Substitutions in a nanobody designed against a BACON domain-containing protein

The starting design was a nanobody of 121 residues, modelled against a BACON domain-containing protein from Bacteroidota. All structures and effects on binding described here came from prediction, and none was measured in a laboratory.

Target sequence: MWKYFMIILTAMCCVCCKEKNTLPLKISTRQIEVAKAGGEYNVTITGDKWWLLPYVMIDRKYIDEVKVSYEGEGNKKLPVKIEGEWFTLLQKDNETLYIKIAGNDTGKDRTLLILLQSYNYFPDVLVIQKGK

Starting nanobody: QVQLQESGGGLVQAGGSLRLSCAASGTISKILVMGWYRQAPGKEREFVAAIDSKGSAIYADSVKGRFTISRDNAKNTVYLQMNSLKPEDTAVYYCAVLVIDVDTGTKTLYWGQGTQVTVSS

Residues are numbered sequentially along each chain, not by an antibody numbering scheme. The binder sat on the target using all three CDR loops and part of its framework. In CDR1, K30 and L32 lay against target Y62, L32 also met target Y55, and V33 rested on target L53, Q117 and F122. CDR2 ran from target P54 and Y55 to the stretch between N75 and L78. In CDR3, L98, K107 and L109 gathered around target F122, and K107 formed a salt bridge with target D124. Framework residues Y37, F47 and W111 covered target Y119 and N120.

Each variant was compared with the parent sequence, meaning the best design up to that point. Substitutions always refer to the binder.

L32Y, in CDR1, was predicted to be strongly deleterious. Like leucine, the tyrosine lay against target Y55 and Y62 and hydrogen-bonded to Y55 through its backbone. Elsewhere, binder S56 reached target Y70 and binder I100 left target M57. These small shifts did not explain so large a penalty, although the ring may have been too bulky for a spot already flanked by target tyrosines.

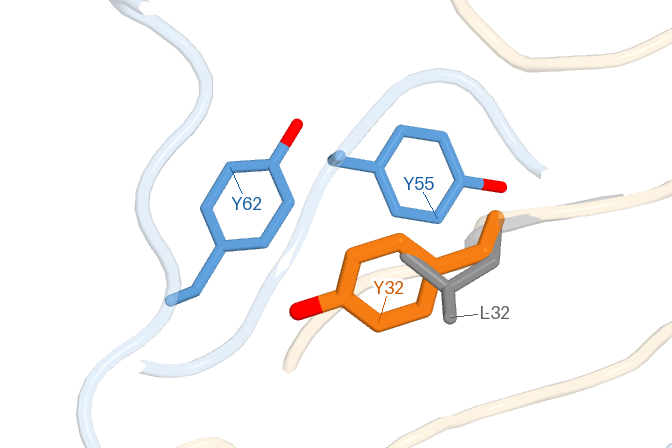
L32Y beside target Y55 and Y62, with the old binder overlaid on the new pose, the old side chain in gray, the new one in orange and target residues in blue. Only one of the repeated predictions is pictured each time, with dashes for its possible hydrogen bonds; a bond that most other predictions lack is treated as absent in the text.

Y59I+L109A gave a much poorer predicted binder. In CDR2, Y59 had rested on target K76, whereas isoleucine only grazed target N75. In CDR3, alanine gave up the leucine's contact with target F122 and merely brushed target M12. Binder A57 lost its backbone hydrogen bond to target N75, and binder K64 came near the like-charged target K76. Both substitutions removed packing surface, so the cost could not be assigned to either alone.

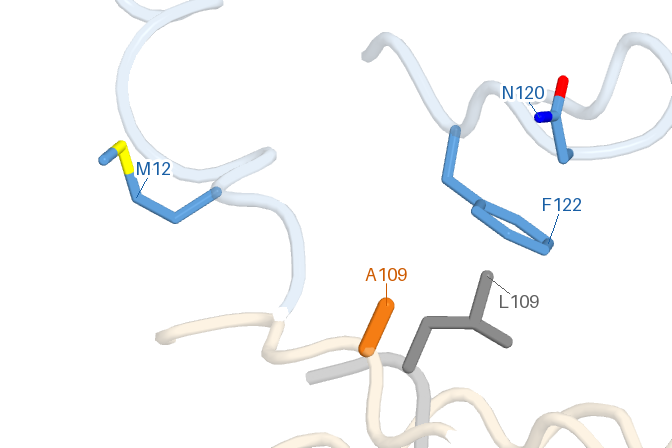
L109A with target M12, N120 and F122.

The variant L32F+V102W was predicted to be harmful. Phenylalanine kept contact with target Y55 and Y62 and reached L115, but the backbone hydrogen bond from position 32 to Y55 disappeared. In CDR3, tryptophan added target K61 to the Y62 contact that valine had made, while binder K54 lost its bond to the backbone of target D64. The larger rings touched more of the target, but perhaps at the expense of well-placed polar contacts.

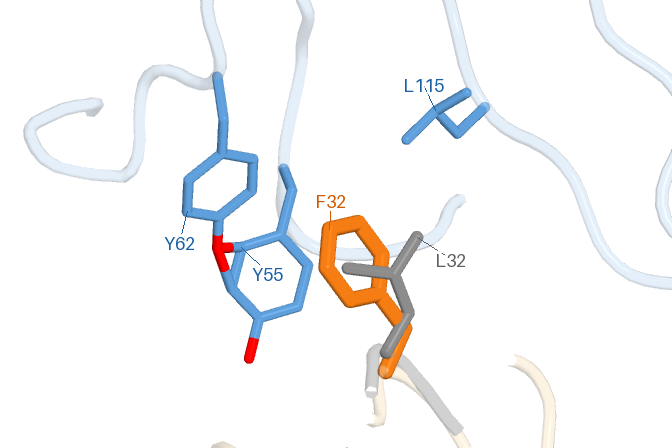
L32F among target Y55, Y62 and L115.

With D52G+S53N in CDR2, the design became a poorer predicted binder. D52 had lain against target P54, and glycine made no lasting contact. S53 had hydrogen-bonded to target Y55 through both backbone and side chain, whereas asparagine only leaned on Y55 and bonded to target Y62 instead. Binder W111 also left target N120. The lost bonds to Y55 were a plausible cause, as was the extra flexibility of glycine.

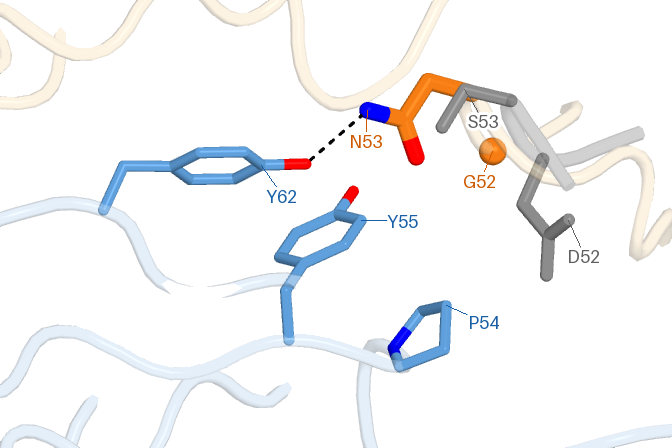
D52G and S53N near target P54, Y55 and Y62.

K30W+L98I was predicted to be severely deleterious. In the parent sequence, K30 in CDR1 had touched target Y62 and L98 in CDR3 had touched target F122. The variant could not be placed on the target with confidence, so no new contacts could be read. A large indole beside Y62 or a β-branched side chain beside F122 might each have disturbed the fit.

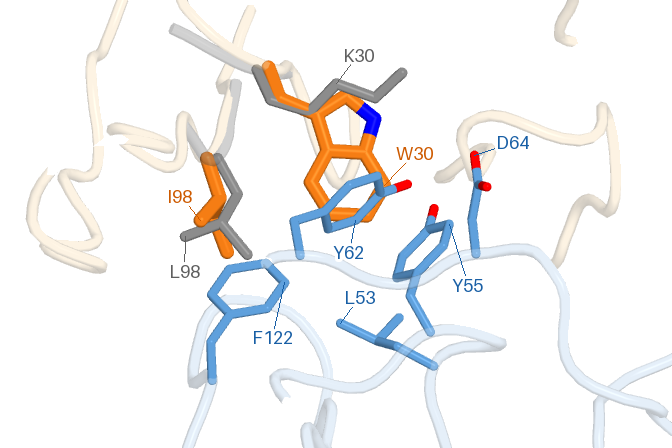
K30W and L98I overlaid on the earlier design's pose, with target L53, Y55, Y62, D64 and F122.

Next came A50Y in CDR2, which was predicted to be harmful. Alanine had hardly reached target Q117, and tyrosine extended to target Y119 and N120. Binder Y37 already occupied that surface, and it now lost its bond to the backbone of Y119 while gaining one to N120. The added ring may have crowded an existing contact more than it filled useful space.

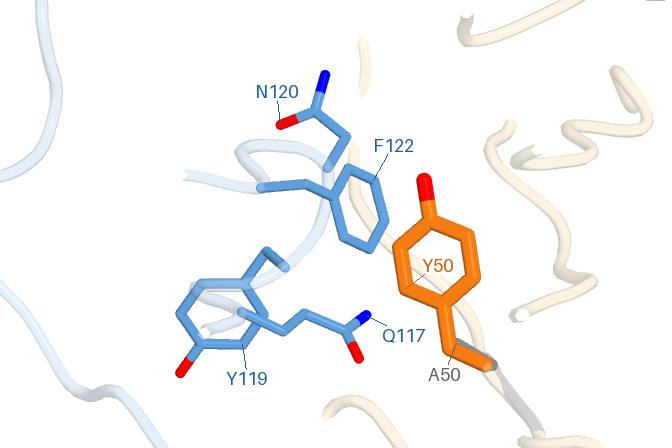
A50Y near target Q117, Y119, N120 and F122, with the old binder overlaid on the new pose.

L98P produced a poorer predicted binder. Proline still touched target F122, but CDR2 lost hydrogen bonds, from binder K54 to target P54, from S56 to target K77 and from A57 to target N75. New contacts, including one from the backbone of binder R45 to target N21, did not compensate. Proline restricts the backbone and has no amide hydrogen, so a change at the base of CDR3 may have shifted how the whole nanobody sat.

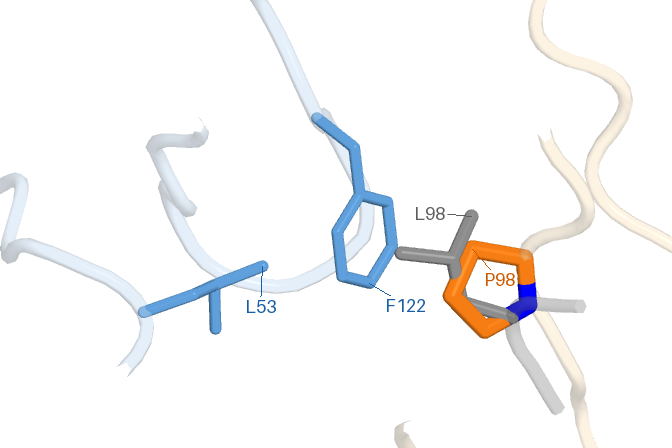
L98P with target L53 and F122.

The CDR3 pair L98V+L109M was predicted to be deleterious. Valine remained against target F122, but methionine left that ring and only skimmed target N120. Binder W111 lost N120, and binder I100 gained target L115. Although both substitutions were hydrophobic, the result suggested that shape mattered too in the cluster around F122.

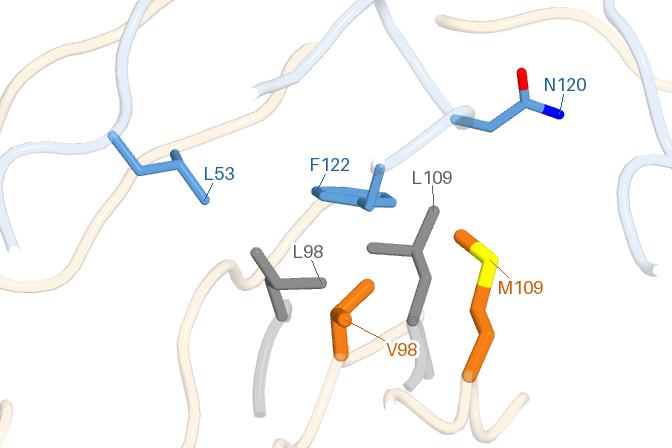
L98V and L109M with target L53, N120 and F122.

L109D on its own made a poorer predicted binder. The leucine's contact with target F122 vanished, and aspartate found no stable partner. A short, charged side chain is a poor cover for an aromatic ring. Alanine, methionine and aspartate at position 109 had all lost F122, and this single substitution gave the clearest evidence that the leucine contributed.

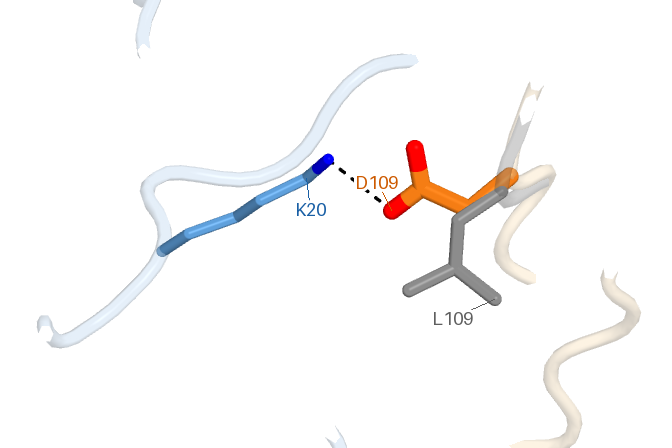
L109D and target K20, with the old binder overlaid on the new pose.

A57T, in CDR2, was predicted to be neutral. Threonine preserved the alanine's backbone-to-backbone hydrogen bond with target N75 and added a side-chain bond to that residue's backbone. The extra bond brought no evident gain, possibly because a hydroxyl at the surface trades away similar bonds to water. The substitution was not kept.

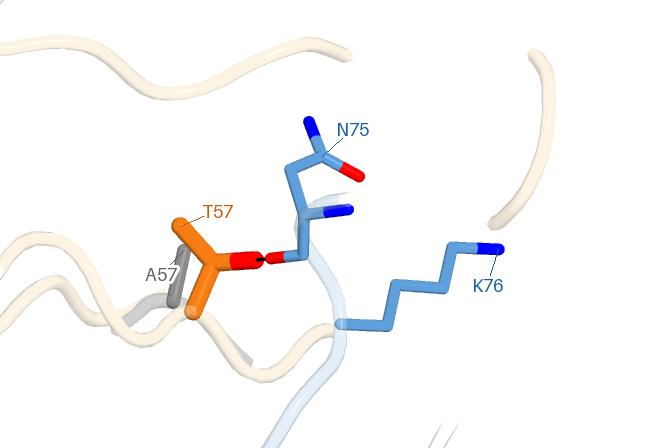
A57T beside target N75 and K76.

For G55S+I58V, also in CDR2, the prediction was that the change would be harmless, with no real benefit. Serine, like glycine, scarcely met target N75. Valine held on to target W51 and L78 but lost the isoleucine's contact with target K49, which therefore seemed dispensable. The starting design remained the parent sequence.

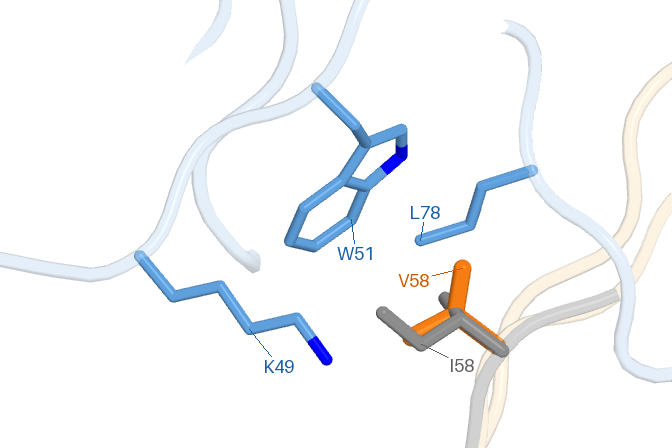
I58V with target K49, W51 and L78, with the old binder overlaid on the new pose.

A57L+I58N gave a better predicted binder and became the parent sequence. The backbone of position 57 switched its hydrogen bond from target N75 to the backbone of target K77, and binder S56 gave up its own bond to K77. Asparagine at 58 retained target L78 but not K49 or W51. Elsewhere, binder D52 gained contact with target Y55, and binder V102 formed a backbone-to-backbone bond with target Y62. The benefit may have come from this resettling of the loops, though the two substitutions were not tested separately.

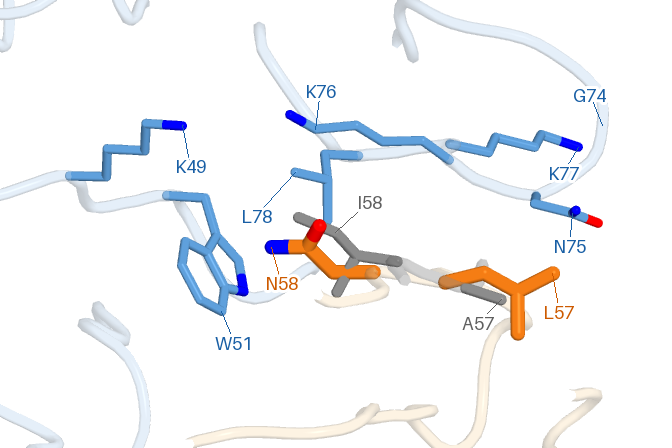
A57L and I58N with target K49, W51 and the stretch from G74 to L78.

On this background, L32N was predicted to be beneficial and was carried forward. Asparagine kept the backbone hydrogen bond to target Y55 but gave up the leucine's packing against Y55 and Y62. Neighbouring binder I31 took over both rings, and binder F47 reached target W51. The bond from binder K54 to the backbone of target D64 was lost, as were the contacts of I100 with target M57 and L109 with target N120. Together with the tyrosine and phenylalanine variants, this suggested that a compact residue at 32 let CDR1 settle better than an aromatic one did.

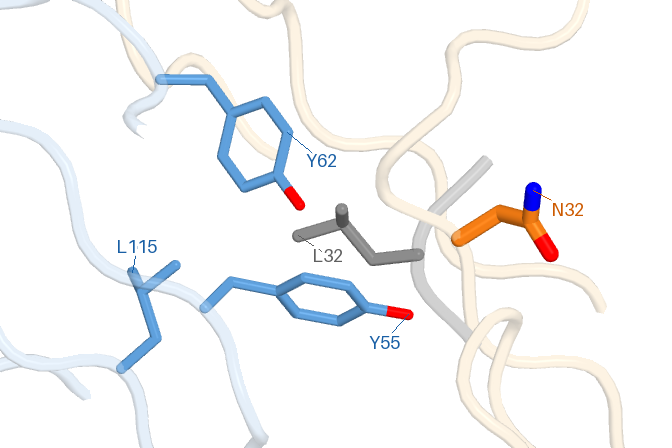
L32N near target Y55, Y62 and L115.

S53P+S56N in CDR2 resulted in a far poorer predicted binder. S53 had been hydrogen-bonded to target Y55 and S56 had sat against target P79, but the variant had no reliable placement on the target. Proline lacks both the hydroxyl and the amide hydrogen of serine, and asparagine needs more room. Either could have upset the loop.

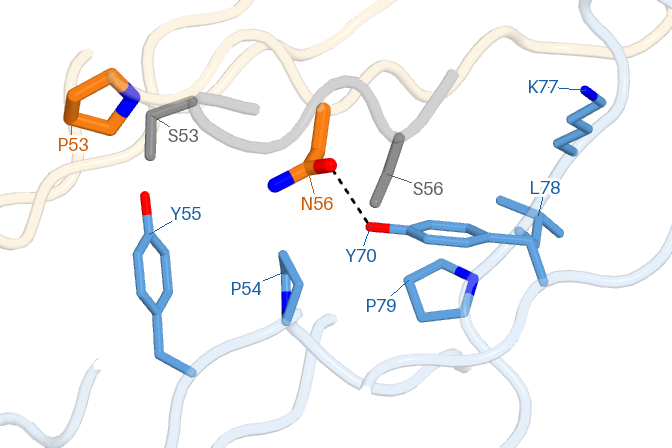
S53P and S56N with target P54, Y55, Y70, K77, L78 and P79.

S56D alone was predicted to be very harmful. Again the complex was too uncertain for contacts to be read. Serine had fitted against target P79, where a carboxylate might be costly to remove from water, even with target K77 nearby. Since the asparagine-containing variant had also fared badly, limited space at position 56 was a reasonable inference.

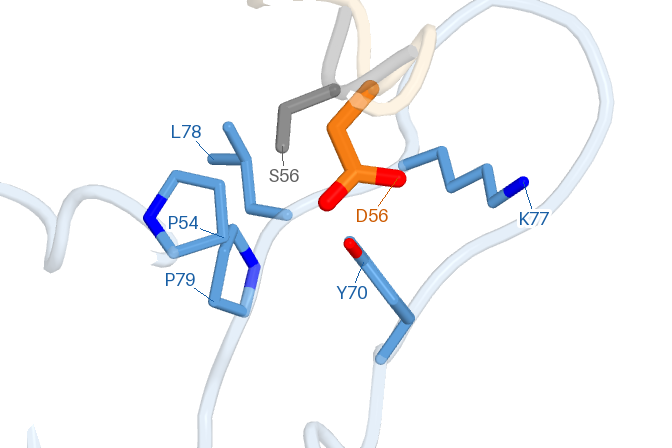
S56D overlaid on the earlier design's pose, with target P54, Y70, K77, L78 and P79.

The CDR2 pair D52T+S53T was predicted to be helpful and became the parent sequence. T52 lay against target P54 and Y55 as aspartate had, and T53 kept the serine's backbone and side-chain bonds to Y55. Further along the loop, binder S56 gained target Y70, and binder L57 settled against target K76 and K77. Threonine at 53 preserved the hydroxyl that asparagine and proline lacked. Removing the charge at 52 or stiffening the loop with β-branched residues may have helped, but the individual effects were not resolved.

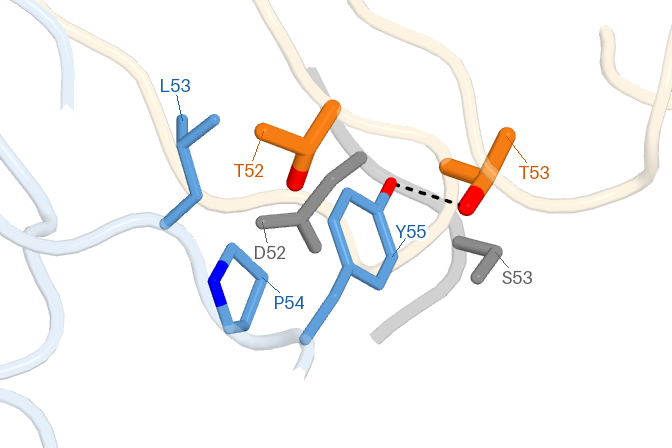
D52T and S53T beside target L53, P54 and Y55.

L57S was predicted to be neutral and was not adopted. Serine lost the leucine's packing against target K76 and K77, but kept the backbone bond to K77 and added a bond to the backbone of target N75. Binder Y59 picked up target K76 and binder T68 bonded to target N75, while binder E44 lost its packing on target K20. As with A57T, the side chain at 57 seemed to matter little as long as the backbone stayed paired.

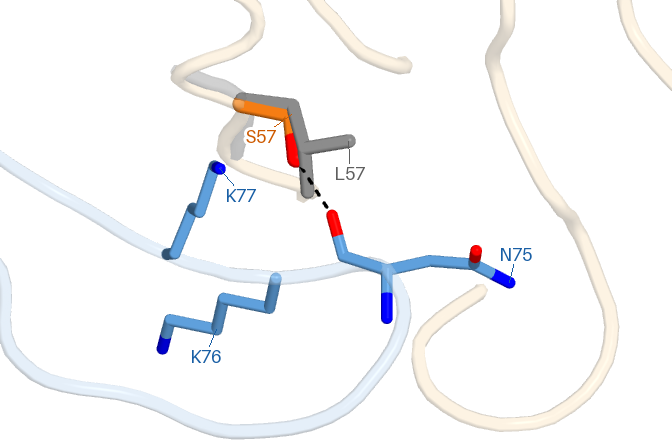
L57S with target N75, K76 and K77.

The best design overall carried L32N+D52T+S53T+A57L+I58N. It was a far better predicted binder than the starting design, and its interface was modelled with confidence.

Final nanobody: QVQLQESGGGLVQAGGSLRLSCAASGTISKINVMGWYRQAPGKEREFVAAITTKGSLNYADSVKGRFTISRDNAKNTVYLQMNSLKPEDTAVYYCAVLVIDVDTGTKTLYWGQGTQVTVSS

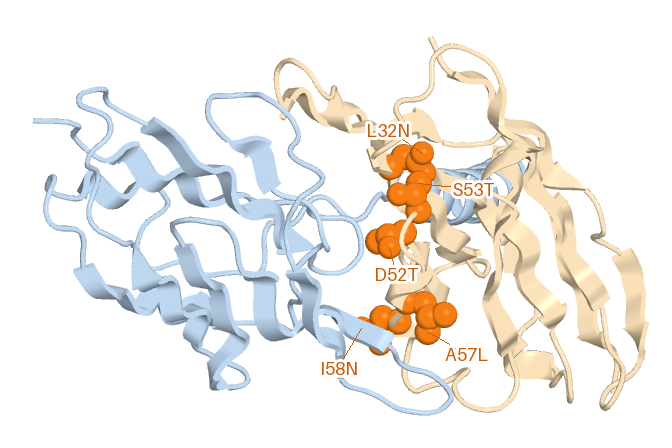
The whole final complex, with the target in pale blue, the binder in pale orange and the side chains that differ from the start as orange spheres.

The predictions favored a binder that surrounded target Y55 and Y62 with modest side chains. That meant a compact asparagine at 32 with its backbone bonded to Y55, hydrophobic I31 against both rings, and a small hydroxyl-bearing residue at 53, best seen as threonine alongside T52. They also favored a small serine at 56 against target Y70 and P79, and backbone pairing between position 57 and target K77, where leucine and serine served about equally. N58 against target W51 and L78 showed that this position did not have to be hydrophobic.

Around target F122, the predictions favored keeping leucine at both 98 and 109, and near target Y119 and N120 they favored a small residue at 50 beside binder Y37. The final model also had salt bridges from binder K54, D61, D103 and K107 to target D64, K49, K61 and D124 respectively, though no variant tested them directly. The substitutions to avoid, by these predictions, were aromatic rings at 32 or 50, aspartate at 56 or 109, and proline at 98. Tryptophan at 30 or 102, glycine at 52, asparagine or proline at 53, asparagine at 56 and isoleucine at 59 were also suspect, but each appeared only alongside another substitution.